# Mutations at the interface between a minibinder and ribosomal protein uL30

The target is uL30, a protein of the large ribosomal subunit from the archaeon Methanocella arvoryzae; the sequence used may represent one domain of it. The site consists mostly of loops, with small contributions from a helix and a strand. The binder is a helical miniprotein of 88 residues.

Target sequence: MYAIIRLKGSVNTRPEIKDTLRMLRLNQINHCVVVEENPTYKGMIQVVKDYVAFGVINADTLAMIMEHRGRLEGGDRLTNEYVAKNSSYKSIKEFAAAVAEGKAKLGDMPGLKPVFRMHPPRKGHKGLKRTYQQGGALGNYGEEIASLVEQMR

Starting binder sequence: PSEEELKEIEELKEKAKEALEEIREYMVGDSEEAREFYYLAKKILKKLNSPERLKKYLKKLWKTLDYYDEGKYEKVEKLMEEVIKEFG

All structures and outcomes here are computed, not measured: each effect on binding is inferred from a predicted complex and the score of its interface. Every trial mutates the best design so far, called the parent, and is compared with it.

## The middle of binder helix 1

Trial 1 places aspartate in place of Glu18. The starting design has no reliably modelled position on the target, so no contacts can be assigned to the glutamate. The variant is a better predicted binder and becomes the parent. Asp18 forms salt bridges with target Arg71 and Arg77. Both acids carry the same charge, so the gain probably comes from the shorter side chain, which has less freedom to lose on pairing with the arginines.

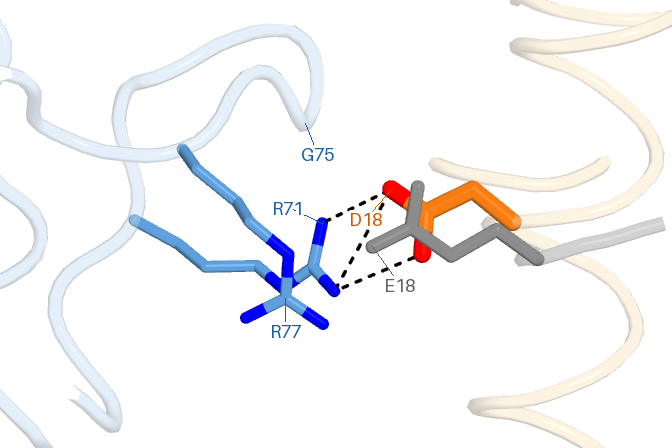
Aspartate (orange) in place of binder Glu18 (gray), with target Arg71, Gly75 and Arg77 in blue. Here and below, any dashes link polar atoms that lie close in one sampled model; the text follows the consensus of the predictions, so the two can differ.

Trial 2 tests alanine in place of Lys15, which forms a salt bridge with target Asp76. The mutation is predicted to be deleterious and is dropped. The complex can no longer be modelled with confidence. Asp76 lies between the arginines that Asp18 engages, and a lysine one helical turn from Asp18 plausibly completes an alternating charge pattern that alanine cannot.

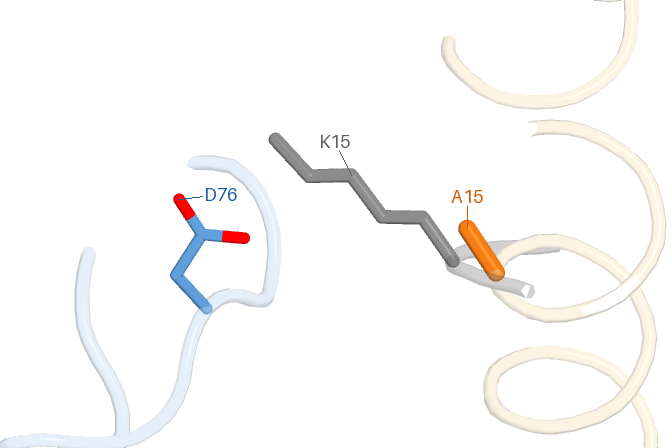
Alanine in place of binder Lys15, shown with target Asp76.

## Binder helix 3

Trial 3 introduces proline in place of Tyr68. The tyrosine packs against target Gln28 and hydrogen-bonds to it through both side chain and backbone. The variant is inferior by the score and is not kept. It has no dependable docked position. Proline lacks the ring and hydroxyl that meet Gln28, and it may also distort the helix.

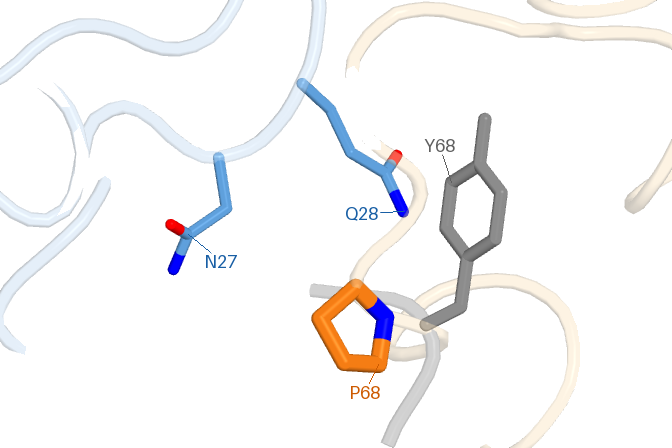
Proline in place of binder Tyr68, shown with target Asn27 and Gln28.

In trial 4, isoleucine stands in place of Leu65, which only grazes target Arg117. The exchange is predicted to be about neutral, and the parent retains leucine. Ile65 makes the same light contact, suggesting that either hydrophobic isomer fits. Binder Tyr26 loses a hydrogen bond to target Arg69 at no evident cost.

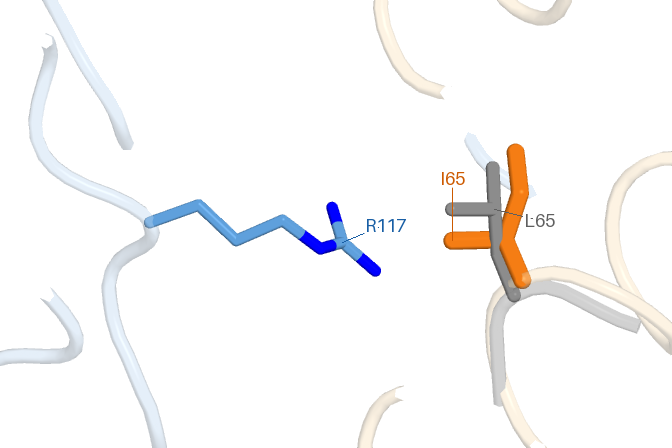
Isoleucine in place of binder Leu65, shown with target Arg117.

## The far end of binder helix 1

Trial 5 combines serine in place of Tyr26 with glutamate in place of Asp30. Tyr26 hydrogen-bonds to target Arg69 and to the backbone of target Arg117 and Met118, and packs against the latter two. Asp30 brushes target Gln28. The pair is computed to be favorable, and both mutations enter the parent. Ser26 keeps only a faint contact with Arg117, and Glu30 has no consistent partner. These reduced contacts do not explain the gain. Removing the bulky ring may let the helix settle more comfortably, but neither mutation is tested alone.

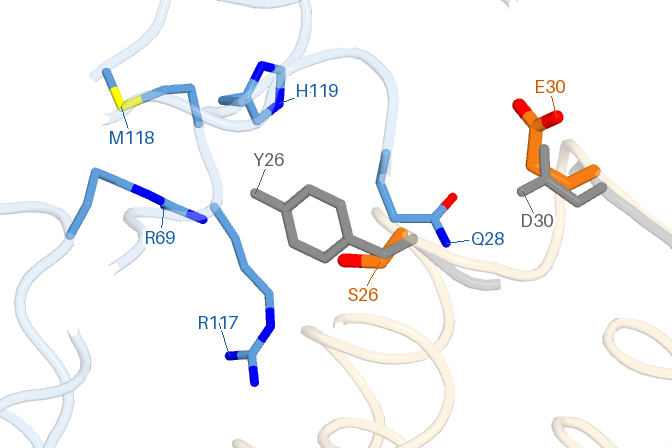
Serine in place of binder Tyr26 and glutamate in place of Asp30, shown with target Gln28, Arg69, Arg117, Met118 and His119.

## Around target Asn27 and Arg117

Trial 6 pairs arginine in place of Glu70, at the end of helix 3, with serine in place of Gly71, in the following loop. Both original residues lie at the fringe of the interface, Glu70 near target Asn27 and Gly71 near target Asn27 and Gln28. The variant is a much poorer predicted binder and is discarded. Its placement on the target becomes uncertain. Reversing a charge near an arginine-rich site could be responsible, although the effect of the serine cannot be separated out.

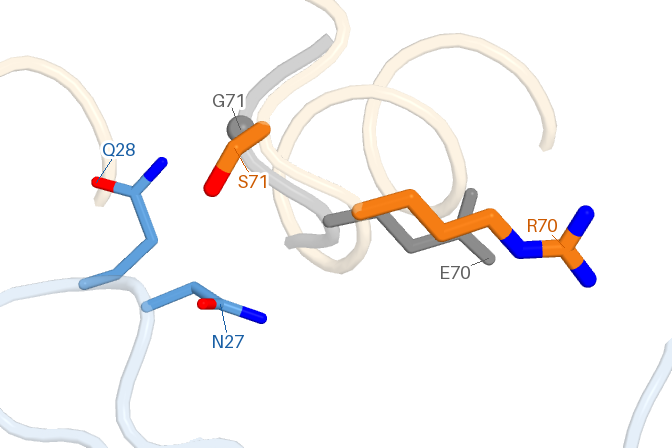
Arginine in place of binder Glu70 and serine in place of Gly71, shown with target Asn27 and Gln28.

Trial 7 uses glutamate in place of Asp69. The aspartate forms a salt bridge with target Arg117, packs against that residue and target His31, and hydrogen-bonds through its backbone to target Asn27. The mutation is computed to be strongly unfavorable, so aspartate stays. No trustworthy complex emerges. Since the charge is conserved, the extra methylene probably pushes the carboxylate beyond a closely fitted position.

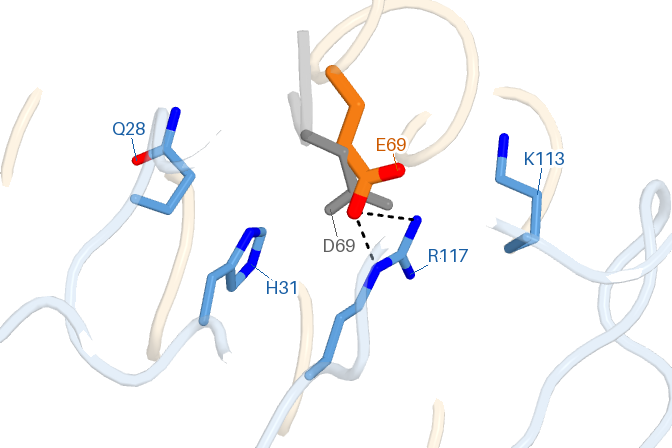
Glutamate in place of binder Asp69, shown with target Gln28, His31, Lys113 and Arg117.

Trial 8 puts glutamate in place of Leu65, again the residue in light contact with target Arg117. By the score, the variant is far inferior, and it is set aside. The model loses its well-defined binding arrangement. An acid near an arginine might seem attractive, but this one could be partly buried or repelled by binder Asp66 and Asp69. Together with the tolerance of isoleucine, this suggests a preference for a nonpolar side chain.

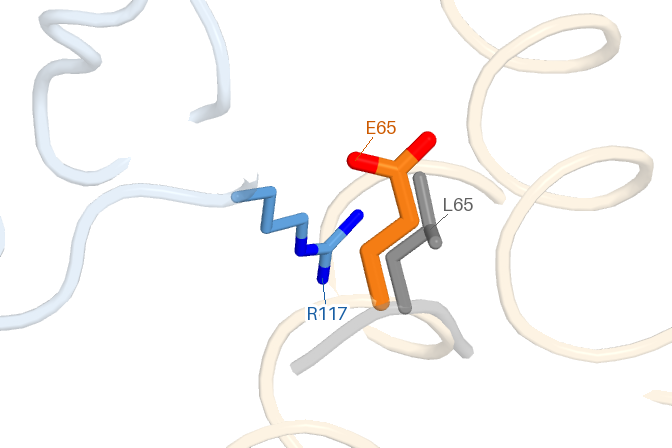
Glutamate in place of binder Leu65, shown with target Arg117.

Trial 9 has asparagine in place of Glu22, on helix 1, and glutamine in place of Leu65. Glu22 forms salt bridges with target Arg69, Arg71 and Arg117 and packs against Arg71, while Leu65 grazes Arg117. The combination is predicted to be highly deleterious and is not carried forward. Asn22 hardly reaches Arg71 and Arg117, although Gln65 packs against Arg117. Binder Asp18 loses its salt bridge to target Arg77, binder Asp69 loses its backbone bond to target Asn27, and binder Trp62 shifts from target Arg71 to Asp76. The loss of charge pairing is a likely cause, but a polar residue at position 65 may contribute.

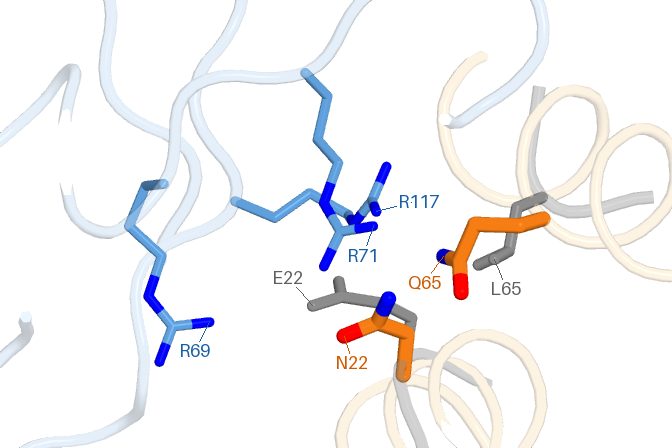
Asparagine in place of binder Glu22 and glutamine in place of Leu65, shown with target Arg69, Arg71 and Arg117.

Trial 10 examines valine in place of Gly71, the loop residue that skims target Asn27 and Gln28. This variant is a much better predicted binder and becomes the parent. Val71 packs against Asn27. Binder Glu25 gains packing with target His119 and Pro120, and binder Trp62 moves from target Arg71 to Asp76, while binder Asp69 gives up its backbone bond to Asn27. Valine probably supplies nonpolar surface that glycine and serine lack, and it may stiffen the loop. The distant changes suggest that the whole binder seats slightly differently.

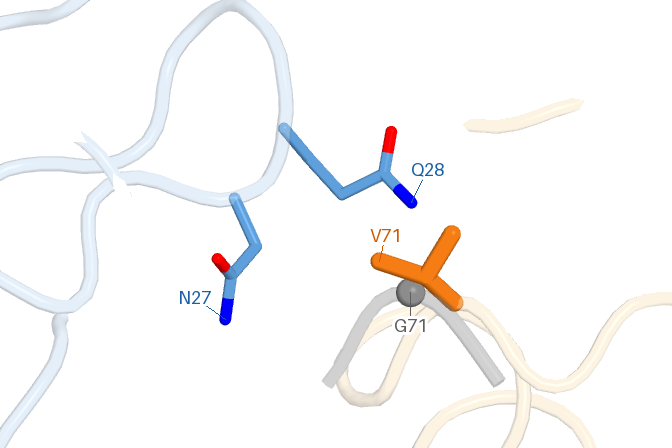
Valine in place of binder Gly71, shown with target Asn27 and Gln28.

## Binder helices 1 and 4

Trial 11 places tyrosine in place of Glu22, which in this parent forms salt bridges with target Arg71 and Arg117. The mutation is computed to be very unfavorable, and glutamate is retained. Tyr22 packs against both arginines and hydrogen-bonds to Arg71. Binder Trp62 returns from target Asp76 to Arg71, and binder Leu65 loses its packing on Arg117. Both neutral replacements at position 22 occur in much poorer designs, suggesting that packing and hydrogen bonding do not compensate for the missing charge.

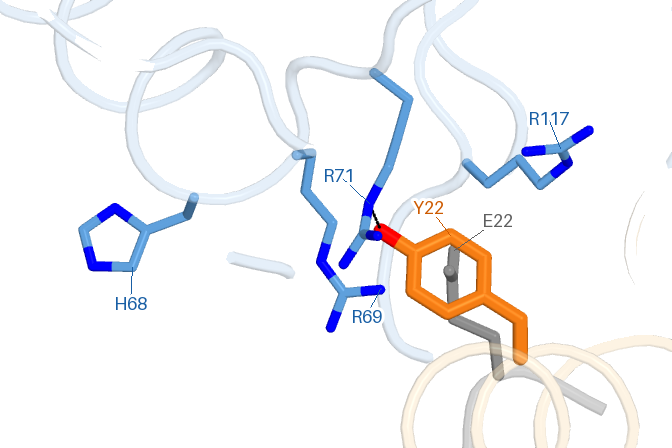
Tyrosine in place of binder Glu22, shown with target His68, Arg69, Arg71 and Arg117.

Trial 12 tests aspartate in place of Tyr73, a helix 4 residue that hydrogen-bonds to target Gln28. The result is a poorer predicted binder, and the parent stands. Asp73 makes no lasting contact, probably because it is too short to reach Gln28. Binder Glu22 gains a salt bridge with target Arg69 and packing on Arg117, and binder Trp62 again trades target Asp76 for Arg71, but these changes evidently do not offset the loss.

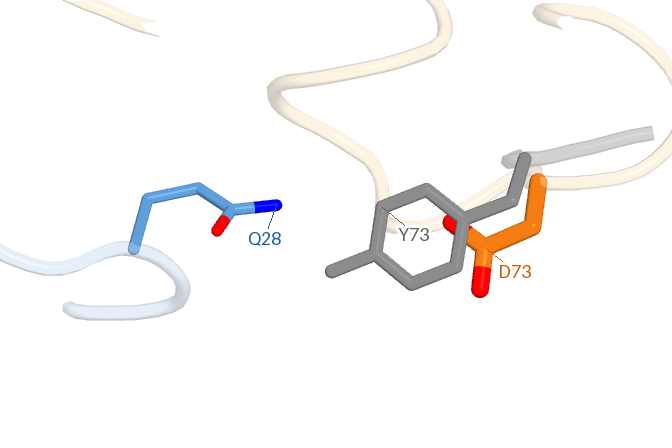
Aspartate in place of binder Tyr73, shown with target Gln28.

Trial 13 introduces glutamine in place of Glu25, on helix 1. The glutamate forms a salt bridge with target Arg69 and packs against target His119 and Pro120. The mutation is predicted to be deleterious and is not adopted. Gln25 preserves the packing but not the salt bridge. Binder Glu22 picks up Arg69, and binder Trp62 makes the same shift toward target Arg71. Because glutamine and glutamate are nearly identical in shape, the charge is the likely difference.

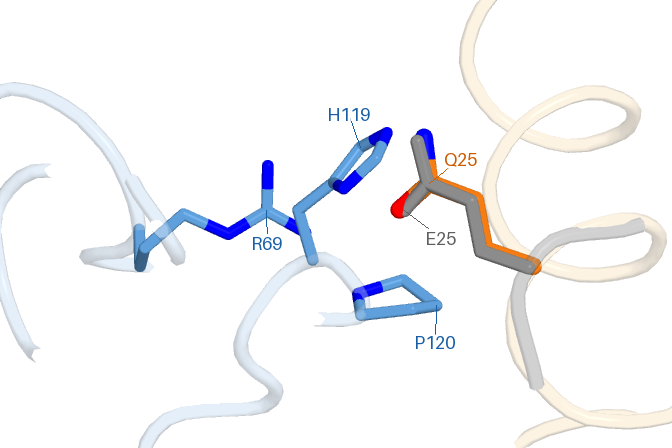
Glutamine in place of binder Glu25, shown with target Arg69, His119 and Pro120.

Trial 14 combines aspartate in place of Ser26 with glutamine in place of Tyr73. Ser26 lightly contacts target Arg117, and Tyr73 hydrogen-bonds to target Gln28. The double mutant is inferior by the score, and neither mutation is kept. Asp26 packs against Arg117 and hydrogen-bonds to target His31, but binder Asp69 loses its own hydrogen bond to that histidine. Gln73 finds no stable partner. Binder Glu22 and Trp62 rearrange as in trial 12, and binder Leu65 no longer packs on Arg117. Losing the tyrosine could account for the outcome, so the effect of Asp26 remains unresolved.

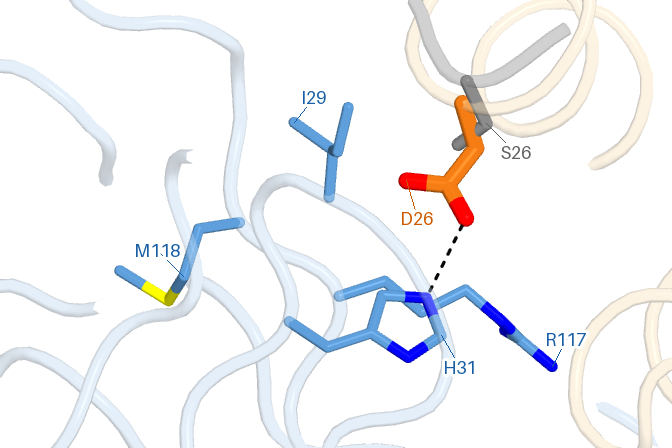
Aspartate in place of binder Ser26, shown with target Ile29, His31, Arg117 and Met118.

Trial 15 restores glutamate in place of Asp18, which forms salt bridges with target Arg71 and Arg77. The reversion is far inferior by the score, and aspartate remains. Glu18 keeps both salt bridges and adds packing on Arg71, so its own contacts do not explain the drop. Binder Glu22 gains a salt bridge with target Arg69, binder Trp62 moves from target Asp76 to Arg71, and binder Leu65 loses its packing on target Arg117. The longer side chain may displace the helix, consistent with the preference seen in trial 1.

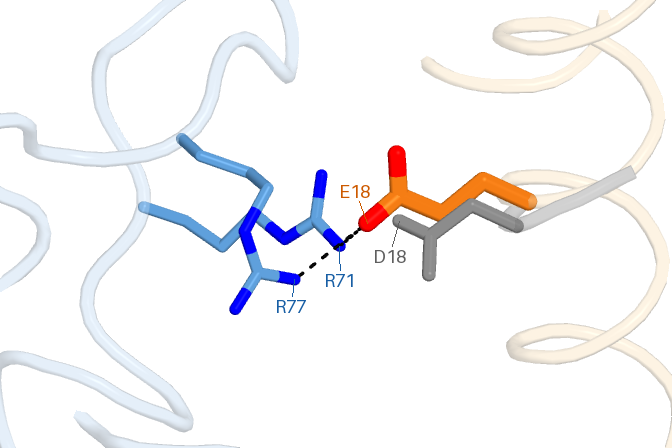
Glutamate in place of binder Asp18, shown with target Arg71 and Arg77.

## The complete interface

The best design is that of trial 10, which carries Asp18, Ser26, Glu30 and Val71. It is a far better predicted binder than the starting design, and its interface is modelled with confidence.

Final binder sequence: PSEEELKEIEELKEKAKDALEEIRESMVGESEEAREFYYLAKKILKKLNSPERLKKYLKKLWKTLDYYDEVKYEKVEKLMEEVIKEFG

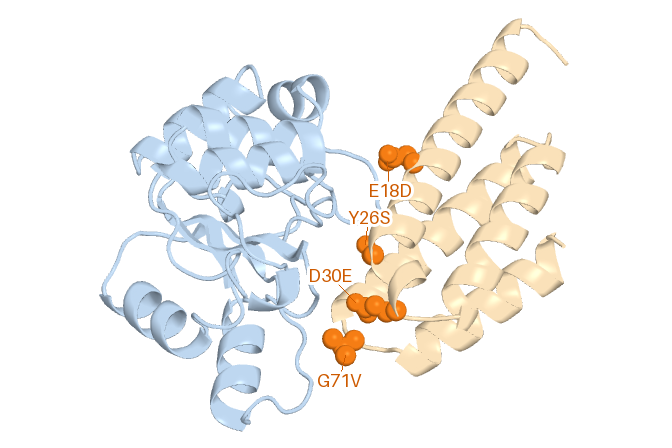
The whole final complex, with the target in pale blue, the binder in pale orange and the side chains that differ from the start as orange spheres.

The predictions favor a binder that meets the target's arginines with acids of the appropriate length. On binder helix 1, Asp18 pairs with target Arg71 and Arg77, Glu22 with Arg71 and Arg117, and Glu25 with Arg69, while Lys15 complements the acidic target Asp76. On helix 3, binder Asp69 fits against target His31 and Arg117. Binder Asp66 also pairs with target Lys113 and Arg117, and binder Trp62 rests on target Gly74, Gly75 and Asp76, although neither position is varied.

Beside these charges, the models favor leucine or isoleucine at binder position 65, valine at 71 against target Asn27, and tyrosines at 68 and 73 to engage target Gln28. Serine at 26 is favored over tyrosine, with the caveat that it arrives together with Glu30.

The predictions disfavor lengthening Asp18 or Asp69, removing the charge at binder positions 15, 22 or 25, placing an acid at 65 or proline at 68, and shortening Tyr73. Added contacts alone are an unreliable guide, since several variants gain them and are still poorer predicted binders.